Side-chain replacements in a minibinder for an ArsR family regulator

The target is an ArsR family transcriptional regulator from Actinomycetes.

Target sequence: MSGSIDARDVLALFARTRPLFTALGDERRQEIVVHLLESAAPRSVGDIAAHLELSQPATSHHLKILRDAGLLTVRRKGTLRLYDLNAAAYPDLLTPMGDLITLIISCASDLGEQPNDR

Starting binder sequence: SSAEADRLFALIARILEQQLPVLKLLGVFPDLDVKVEEALDDETGEEVDRATFTFRVIDPETGKAQIQRIVIDFDKSGKPAKRTVTLTPEN

Folding the sequences together gives this model.
């Protein structure tokens, strides 16, 4: 099973997950995601910028990256743009990452396990 | 090829270690931890990247929680060279 893994399959699976790794590879973007989880409510750019102590343009840049990766939704309410977690999409969005973890964990299994002694 | 796939796993494990805390907050993989560290192989003395995957699992015989550890050593080229699986009581 694991002994027939092709690099092309791994690369294809990684390519499906790479936008998520890129989007979450920045500490400020991680803080945005945590903030939205803790808020349990949609937030404006201004609210998020104040929380991060960043300018609104810098915050909007981070929000765009997260939205383009599928992690956030945005909607308008009057003159405001409100951002929220795209939680309904997470199972489909994150399935390839679970598959990657499984592939990594099972790598070298056809070399046999080292004795667990001594 | 298979050799190219093997070299990618070490890189991806490091990326997973960096991203996993946020992924766990999103409700994905809540019982998984990943650690990657530079180490020396005890038998050869060669430098390896050691990835440790830690899972909280339930022992089906006792019903008590256990910690499963899967350790994969990657050589300097990123190829997996050793794999070890252990189970210990949660404590």
């Amino acid at each position: 099973m694991s002994g027939s893994i092709d690099a092309r399959d791994v690369l294809a699976l990684f390519a499906r997950t790479r936008p998520l790794f890129t989007a979450l590879g920045d500490e400020r973007r991680q803080e945005i995601v945590v903030h939205l989880l803790e808020s349990a409510a949609p937030r404006s750019v201004g609210d998020i910028a104040a929380h991060l102590e960043l300018s609104q343009p810098a915050t909007s840049h981070h929000l765009k990256i997260l939205r383009d990766a599928g992690l956030l939704t945005v909607r308008r309410k009057g003159t405001l743009r409100l951002y929220d977690l795209n939680a309904a999409a997470y199972p489909d969005l994150l399935t390839p990452m679970g598959d990657l973890i499984t592939l990594i964990i099972s790598c070298a299994s056809d070399l046999g396990e080292q004795p667990n002694d001594r | 090829s298979s050799a190219e796939a093997d070299r990618l796993f070490a890189l991806i494990a490091r990326i997973l270690e960096q991203q996993l805390p946020v992924l766990k907050l999103l409700g994905v993989f809540p019982d998984l931890d990943v650690k990657v560290e530079e180490a020396l192989d005890d038998e050869t003395g060669e430098e390896v990247d050691r990835a440790t995957f830690t899972f909280r699992v339930i022992d089906p015989e006792t019903g008590k929680a256990q910690i499963q550890r899967i350790v994969i050593d990657f050589d300097k080229s990123g190829k997996p060279a050793k794999r070890t699986v252990t189970l210990t009581p949660e404590n």

All structures and effects described here come from computation, and none has been measured in an experiment.

1. What does p.Gln18Tyr do in the binder's first helix? The predicted effect is negative against the reference, meaning the best design so far, here the starting binder. Gln18 only grazes target Gln30. With tyrosine the binder cannot be placed reliably, and so slight an original contact does not explain why.

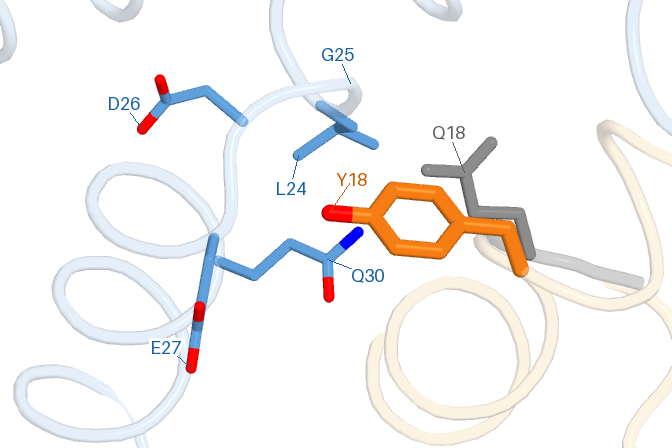
The p.Gln18Tyr replacement, with the old side chain in gray, the new one in orange and target residues, including Leu24 and Gln30, in blue. In every panel, a dashed line is a polar contact in that particular model; only those that persist from model to model count as bonds in the text.

2. How do p.Ser2Leu and p.Leu16Tyr fare together in that helix? The pair is expected to hurt. Ser2 lightly brushes target Ile5 and Ala7, while Leu16 nestles among target Phe21, Met97 and Ile101. A larger, hydroxyl-bearing ring may fit that greasy patch poorly, but the modelled complex is uncertain and neither replacement is tested alone.

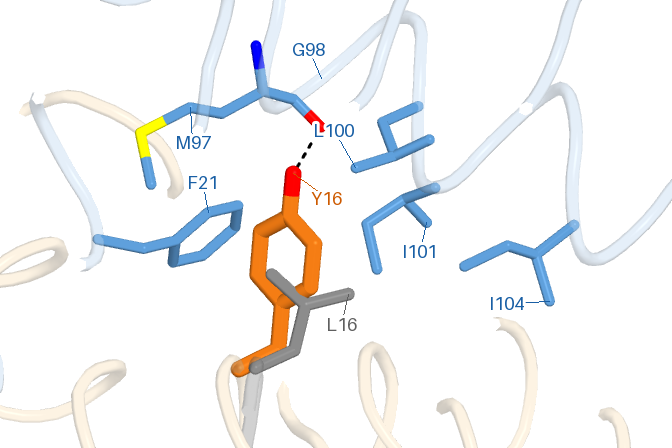
The p.Leu16Tyr replacement with target Phe21, Met97 and Ile101.

3. What happens with p.Leu23Asp, further along the helix? The predicted effect is strongly negative. Leu23 lies just within reach of target Leu24, Leu94 and Met97, and the variant has no dependable binding arrangement. Aspartate probably pays heavily for bringing a charge among these nonpolar side chains.

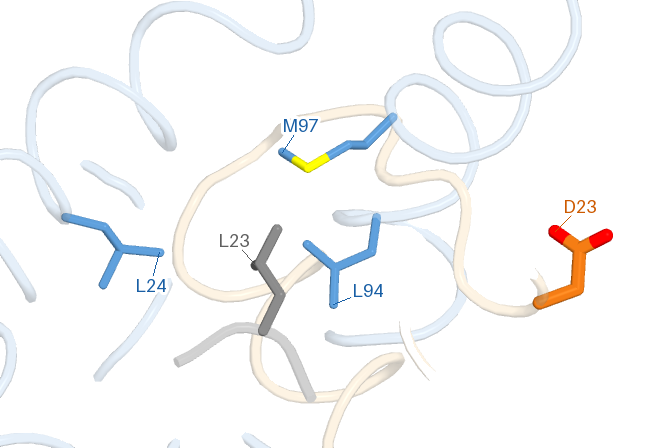
The p.Leu23Asp variant overlaid on the earlier pose, with target Leu24, Leu94 and Met97.

4. Does p.Phe74Val, in the third strand, make a difference? It is expected to hurt. Phe74 rests against target Cys107, which the shorter valine may fail to reach. The ring could also support the binder's own fold, but the variant's placement is too uncertain to tell.

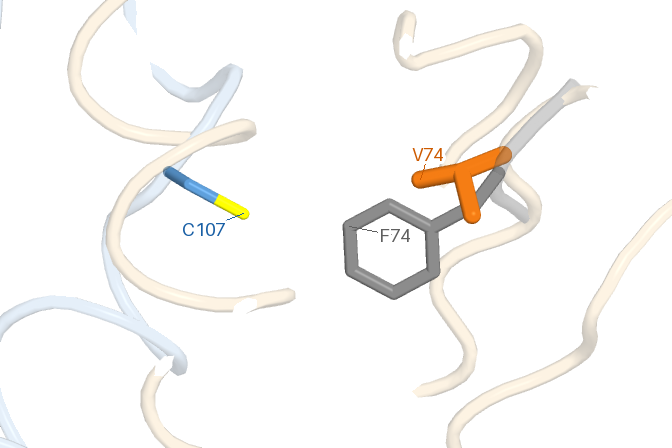
The p.Phe74Val variant overlaid on the earlier pose, with target Cys107.

5. What comes of p.Phe29Tyr, in the loop after the helix? The predicted effect is about neutral, and the reference stays. Phe29 lies against target Met97, Gly98 and Ile101. Tyrosine gives up Met97, keeps the others and hydrogen-bonds to the backbone of target Leu94 and Gly98. Those bonds may only repay the cost of taking its hydroxyl out of water.

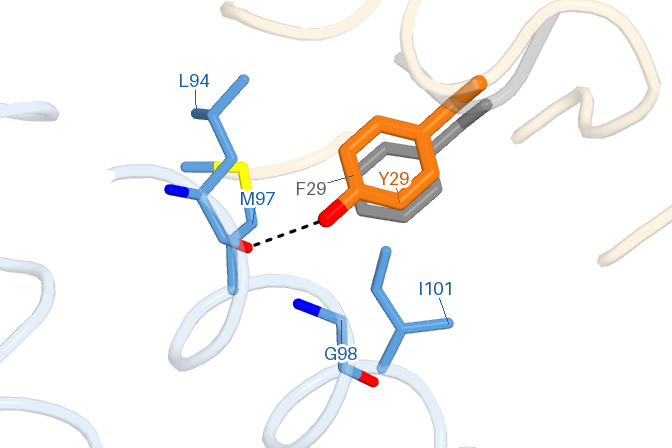
The p.Phe29Tyr replacement with target Leu94, Met97, Gly98 and Ile101.

6. How does the binder respond to p.Pro80Trp, in the loop before the fourth strand? The predicted effect is negative. Pro80 sits against target Cys107 and Ala108, whereas the tryptophan variant finds no clear position. Proline is compact and restrains the backbone, so added bulk or a looser loop could be responsible.

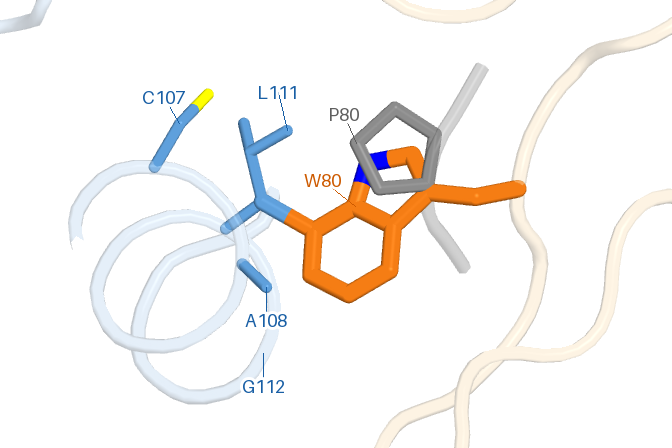
The p.Pro80Trp replacement with target Cys107, Ala108 and Leu111.

7. What about p.Leu26Ser, at the end of the helix? It is expected to hurt badly. Leu26 meets target Val33 and Tyr90, and with serine the modelled complex becomes unreliable. A small polar side chain probably cannot cover this hydrophobic surface as leucine does.

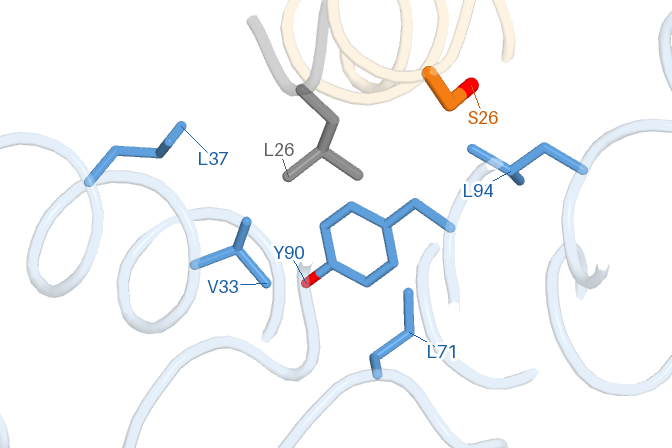
The p.Leu26Ser variant overlaid on the earlier pose, with target Val33, Leu37 and Tyr90.

8. What follows from combining p.Leu26Phe with p.Arg83Pro, in the fourth strand? A large negative effect is predicted, with no trustworthy placement. In the reference, Leu26 contacts target Val33 and Tyr90, while Arg83 hydrogen-bonds to the backbone of target Ile105 and lies along Ala108 and Ser109. Proline cannot donate that bond and often disrupts strands, and phenylalanine may crowd its site. Either could contribute.

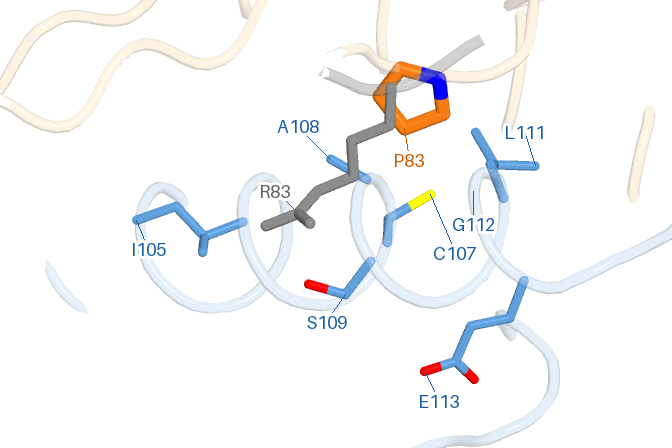
The p.Arg83Pro replacement with target Ile105, Ala108 and Ser109.

9. Where do p.Ser1Trp, at the N-terminus, and p.Leu32Tyr, in the first strand, take the design? Together they are expected to hurt greatly. Ser1 skims target Asp6 and Ala7, and Leu32 leans on target Ile101. The bulky rings may be hard to accommodate, but without a reliable structure the cause remains open.

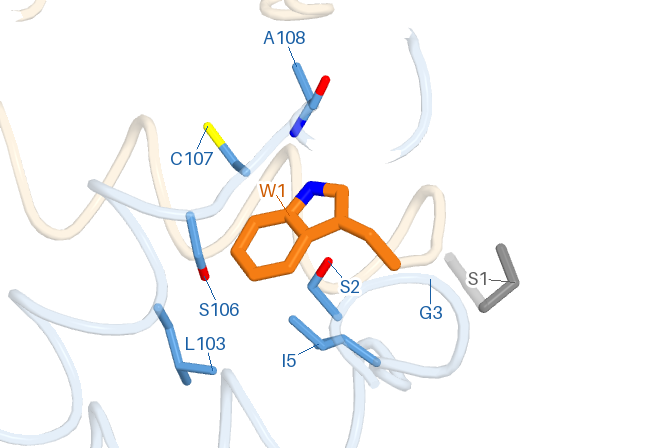
The p.Ser1Trp replacement overlaid on the earlier pose, with target Ile5, Leu103 and Cys107.

10. How does p.Phe29Glu compare with the reference? Its predicted effect is strongly negative. A carboxylate replaces the ring that covers target Met97, Gly98 and Ile101, and the binder's position becomes uncertain. Since tyrosine is tolerated here, the likely difficulty is a full charge against a nonpolar surface.

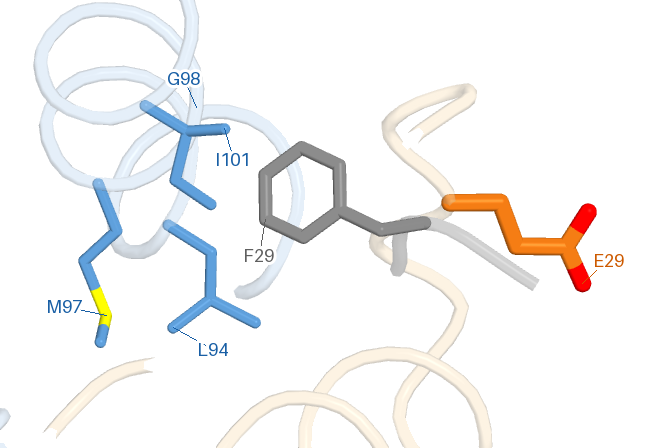
The p.Phe29Glu replacement with target Met97, Gly98 and Ile101.

11. What does p.Ile15Leu do in the middle of the helix? It is expected to help greatly, and this design becomes the reference. Both isomers contact target Phe14 and Phe21. Elsewhere, binder Leu8 gains target Phe14, while binder Leu16 and Phe29 lose target Met97. These shifts do not readily explain so large a gain. Leucine branches further from the backbone and generally suits helices better, so it may settle more comfortably against the target's rings.

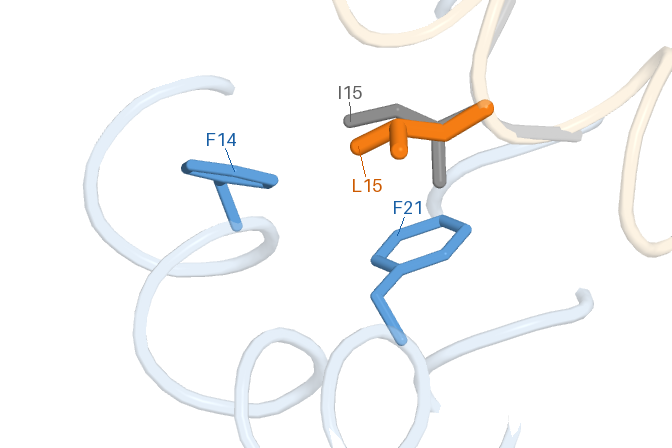
The p.Ile15Leu replacement with target Phe14 and Phe21.

12. With Leu15 carried forward, what is the effect of p.Ser1Phe? The prediction is strongly negative. Ser1 now has only a glancing contact with target Leu11, and the variant cannot be positioned with confidence. The contacts offer no explanation, though they show that a nearly free terminus is not necessarily safe to change.

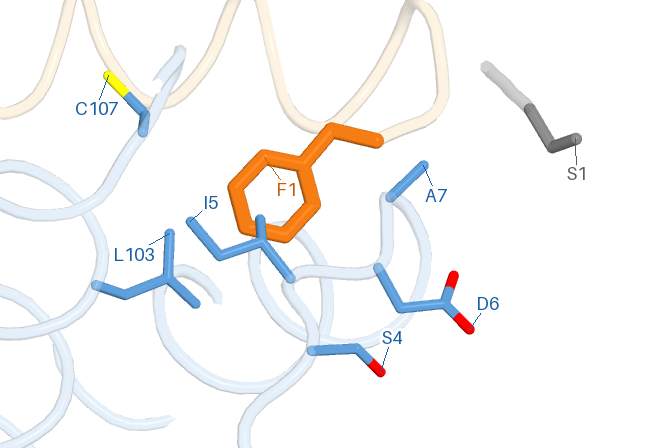
The p.Ser1Phe variant overlaid on the earlier pose, with target Ile5, Ala7 and Leu103.

13. How does p.Arg83Met fare? It is expected to hurt substantially. Methionine still lies along target Ala108 and Ser109 but loses the hydrogen bond to the Ile105 backbone. Binder Phe53 also loses target Ile104 and Ile105, and binder Val22 loses target Leu24, while binder Ala5 and Leu23 gain contacts. Arginine's bond plausibly helps hold the binder's sheet in place on the target.

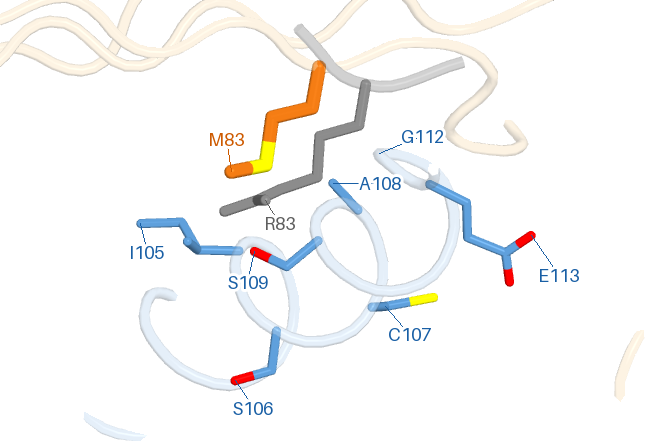
The p.Arg83Met replacement with target Ile105, Ala108 and Ser109.

14. What if p.Phe9Val, in the helix, accompanies p.Arg83Leu? The predicted effect is strongly negative, and no convincing complex emerges. Phe9 spans target Val10, Ile104 and Cys107, a reach that valine probably cannot match. Leucine's side chain cannot reproduce the bond from Arg83 to target Ile105. The trial does not separate these possible costs.

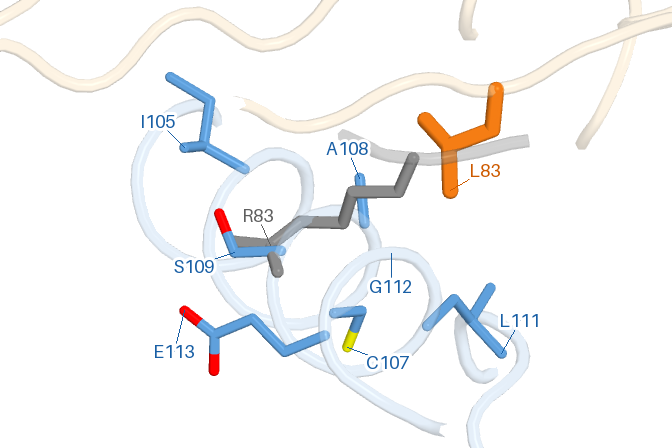
The p.Arg83Leu replacement with target Ile105, Ala108 and Ser109.

15. What does p.Phe29Met bring to the loop? The predicted effect is positive, so Met29 joins Leu15 in the reference. Methionine keeps the contact with target Ile101 and gives up Gly98, while nearby binder Leu26 gains target Leu37. A flexible nonpolar chain may let this corner settle better than either aromatic ring does, without the charge that glutamate brings.

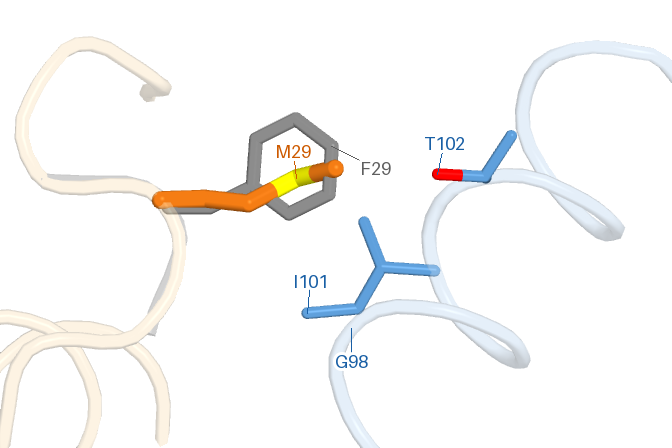
The p.Phe29Met replacement with target Gly98, Ile101 and Thr102.

16. What results from p.Phe9Tyr together with p.Phe55Gln, in the second strand? The pair is expected to help, and both enter the reference. Tyr9 preserves the ring's contacts with target Val10, Ile104 and Cys107. Phe55 touches target Ile105, whereas Gln55 has no lasting contact with the target. Both positions become more polar, but the contacts do not explain the gain, and neither replacement can be credited alone.

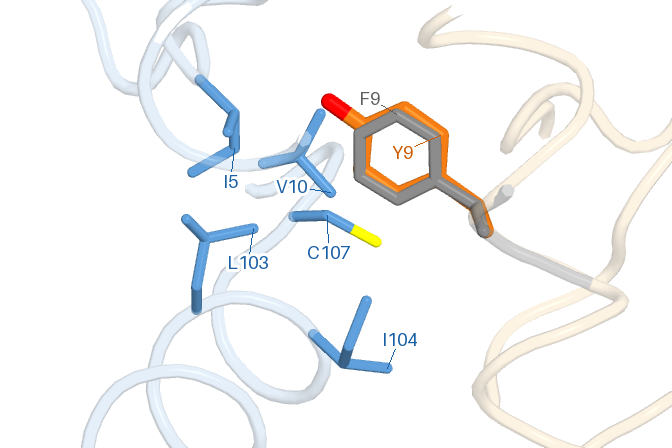
The p.Phe9Tyr replacement with target Val10, Ile104 and Cys107.

17. How does p.Gln19Tyr, in the helix, work alongside p.Arg83Met? The combination is expected to hurt severely. Gln19 contacts target Phe21 and Leu24 and hydrogen-bonds to the Phe21 backbone. Tyrosine extends the contact to target Gly25 and Gln30 but loses that bond, and Met83 again lacks the bond to target Ile105. Binder Leu16, Val22 and Leu23 lose contacts as the strands gain others. Since p.Arg83Met is already very costly alone, tyrosine's share is unclear.

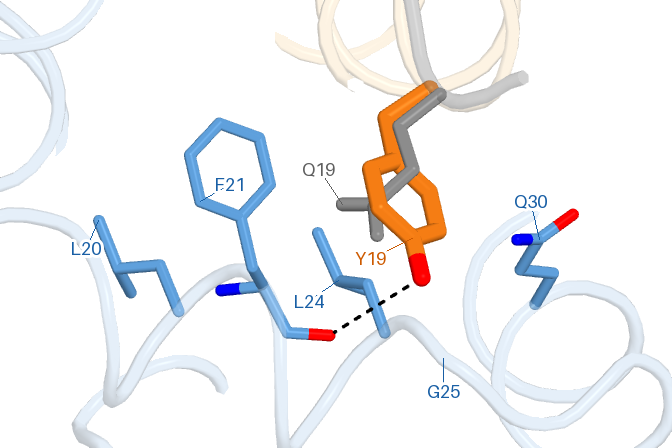
The p.Gln19Tyr replacement with target Phe21, Leu24, Gly25 and Gln30.

18. What do p.Leu8Phe and p.Gln19Phe do together in the helix? Their predicted effect is strongly negative. Phe8 keeps target Leu11 but loses Phe14. Phe19 touches target Phe21, Leu24 and Gly25 without glutamine's backbone bond, and binder Val22 and Leu23 both lose target Leu24. The rings may disturb their neighbors' fit, and the missing bond may matter, though neither replacement is isolated.

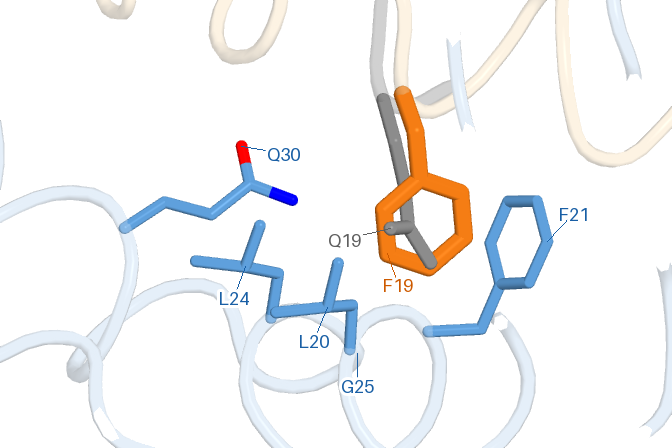
The p.Gln19Phe replacement with target Phe21, Leu24 and Gly25.

The best design overall comes from trial 16 and carries p.Phe9Tyr, p.Ile15Leu, p.Phe29Met and p.Phe55Gln. It is predicted to be far better than the starting binder, and its interface is modelled with confidence.

Final binder sequence: SSAEADRLYALIARLLEQQLPVLKLLGVMPDLDVKVEEALDDETGEEVDRATFTQRVIDPETGKAQIQRIVIDFDKSGKPAKRTVTLTPEN

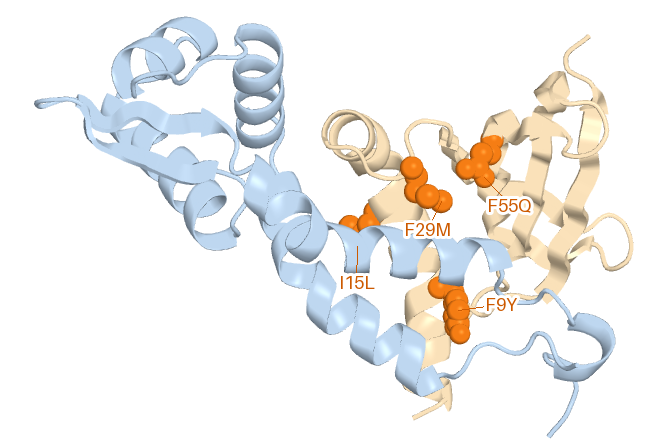
The final complex, with the target in pale blue, the binder in pale orange and the side chains that differ from the start as orange spheres.

For this target, the predictions favor a binder with a broad, closely fitted hydrophobic face, much of it supplied by a helix. They support an aromatic ring at binder position 9 against target Val10, Ile104 and Cys107, and aliphatic side chains at 8, 12, 15 and 16 around target Phe14 and Phe21. Leucine at 15 gives the largest predicted gain. Binder Val22, Leu23 and Leu26 continue this face over target Leu24, Val33, Tyr90 and Met97. At 29, beside target Ile101, flexible methionine does best among the residues tried. From the sheet, binder Leu32, Phe53, Ile70 and Ile72 gather around target Ile105, with compact Pro80 against target Cys107 and Ala108.

The predictions also favor keeping the polar side chains that bond to the target's backbone: Arg83 to target Ile105 and, less certainly because it is never changed alone, Gln19 to target Phe21. They argue against negative charge at 23 or 29, a small polar residue at 26, shrinking Phe74 to valine, and large aromatic rings at 1, 18 or 80. Rings at 8, 16, 19, 26 and 32 are also suspect, though only paired replacements test them. Extra contacts alone are a poor guide here, and the favored side chains are those that match the size and chemistry of the surface they meet.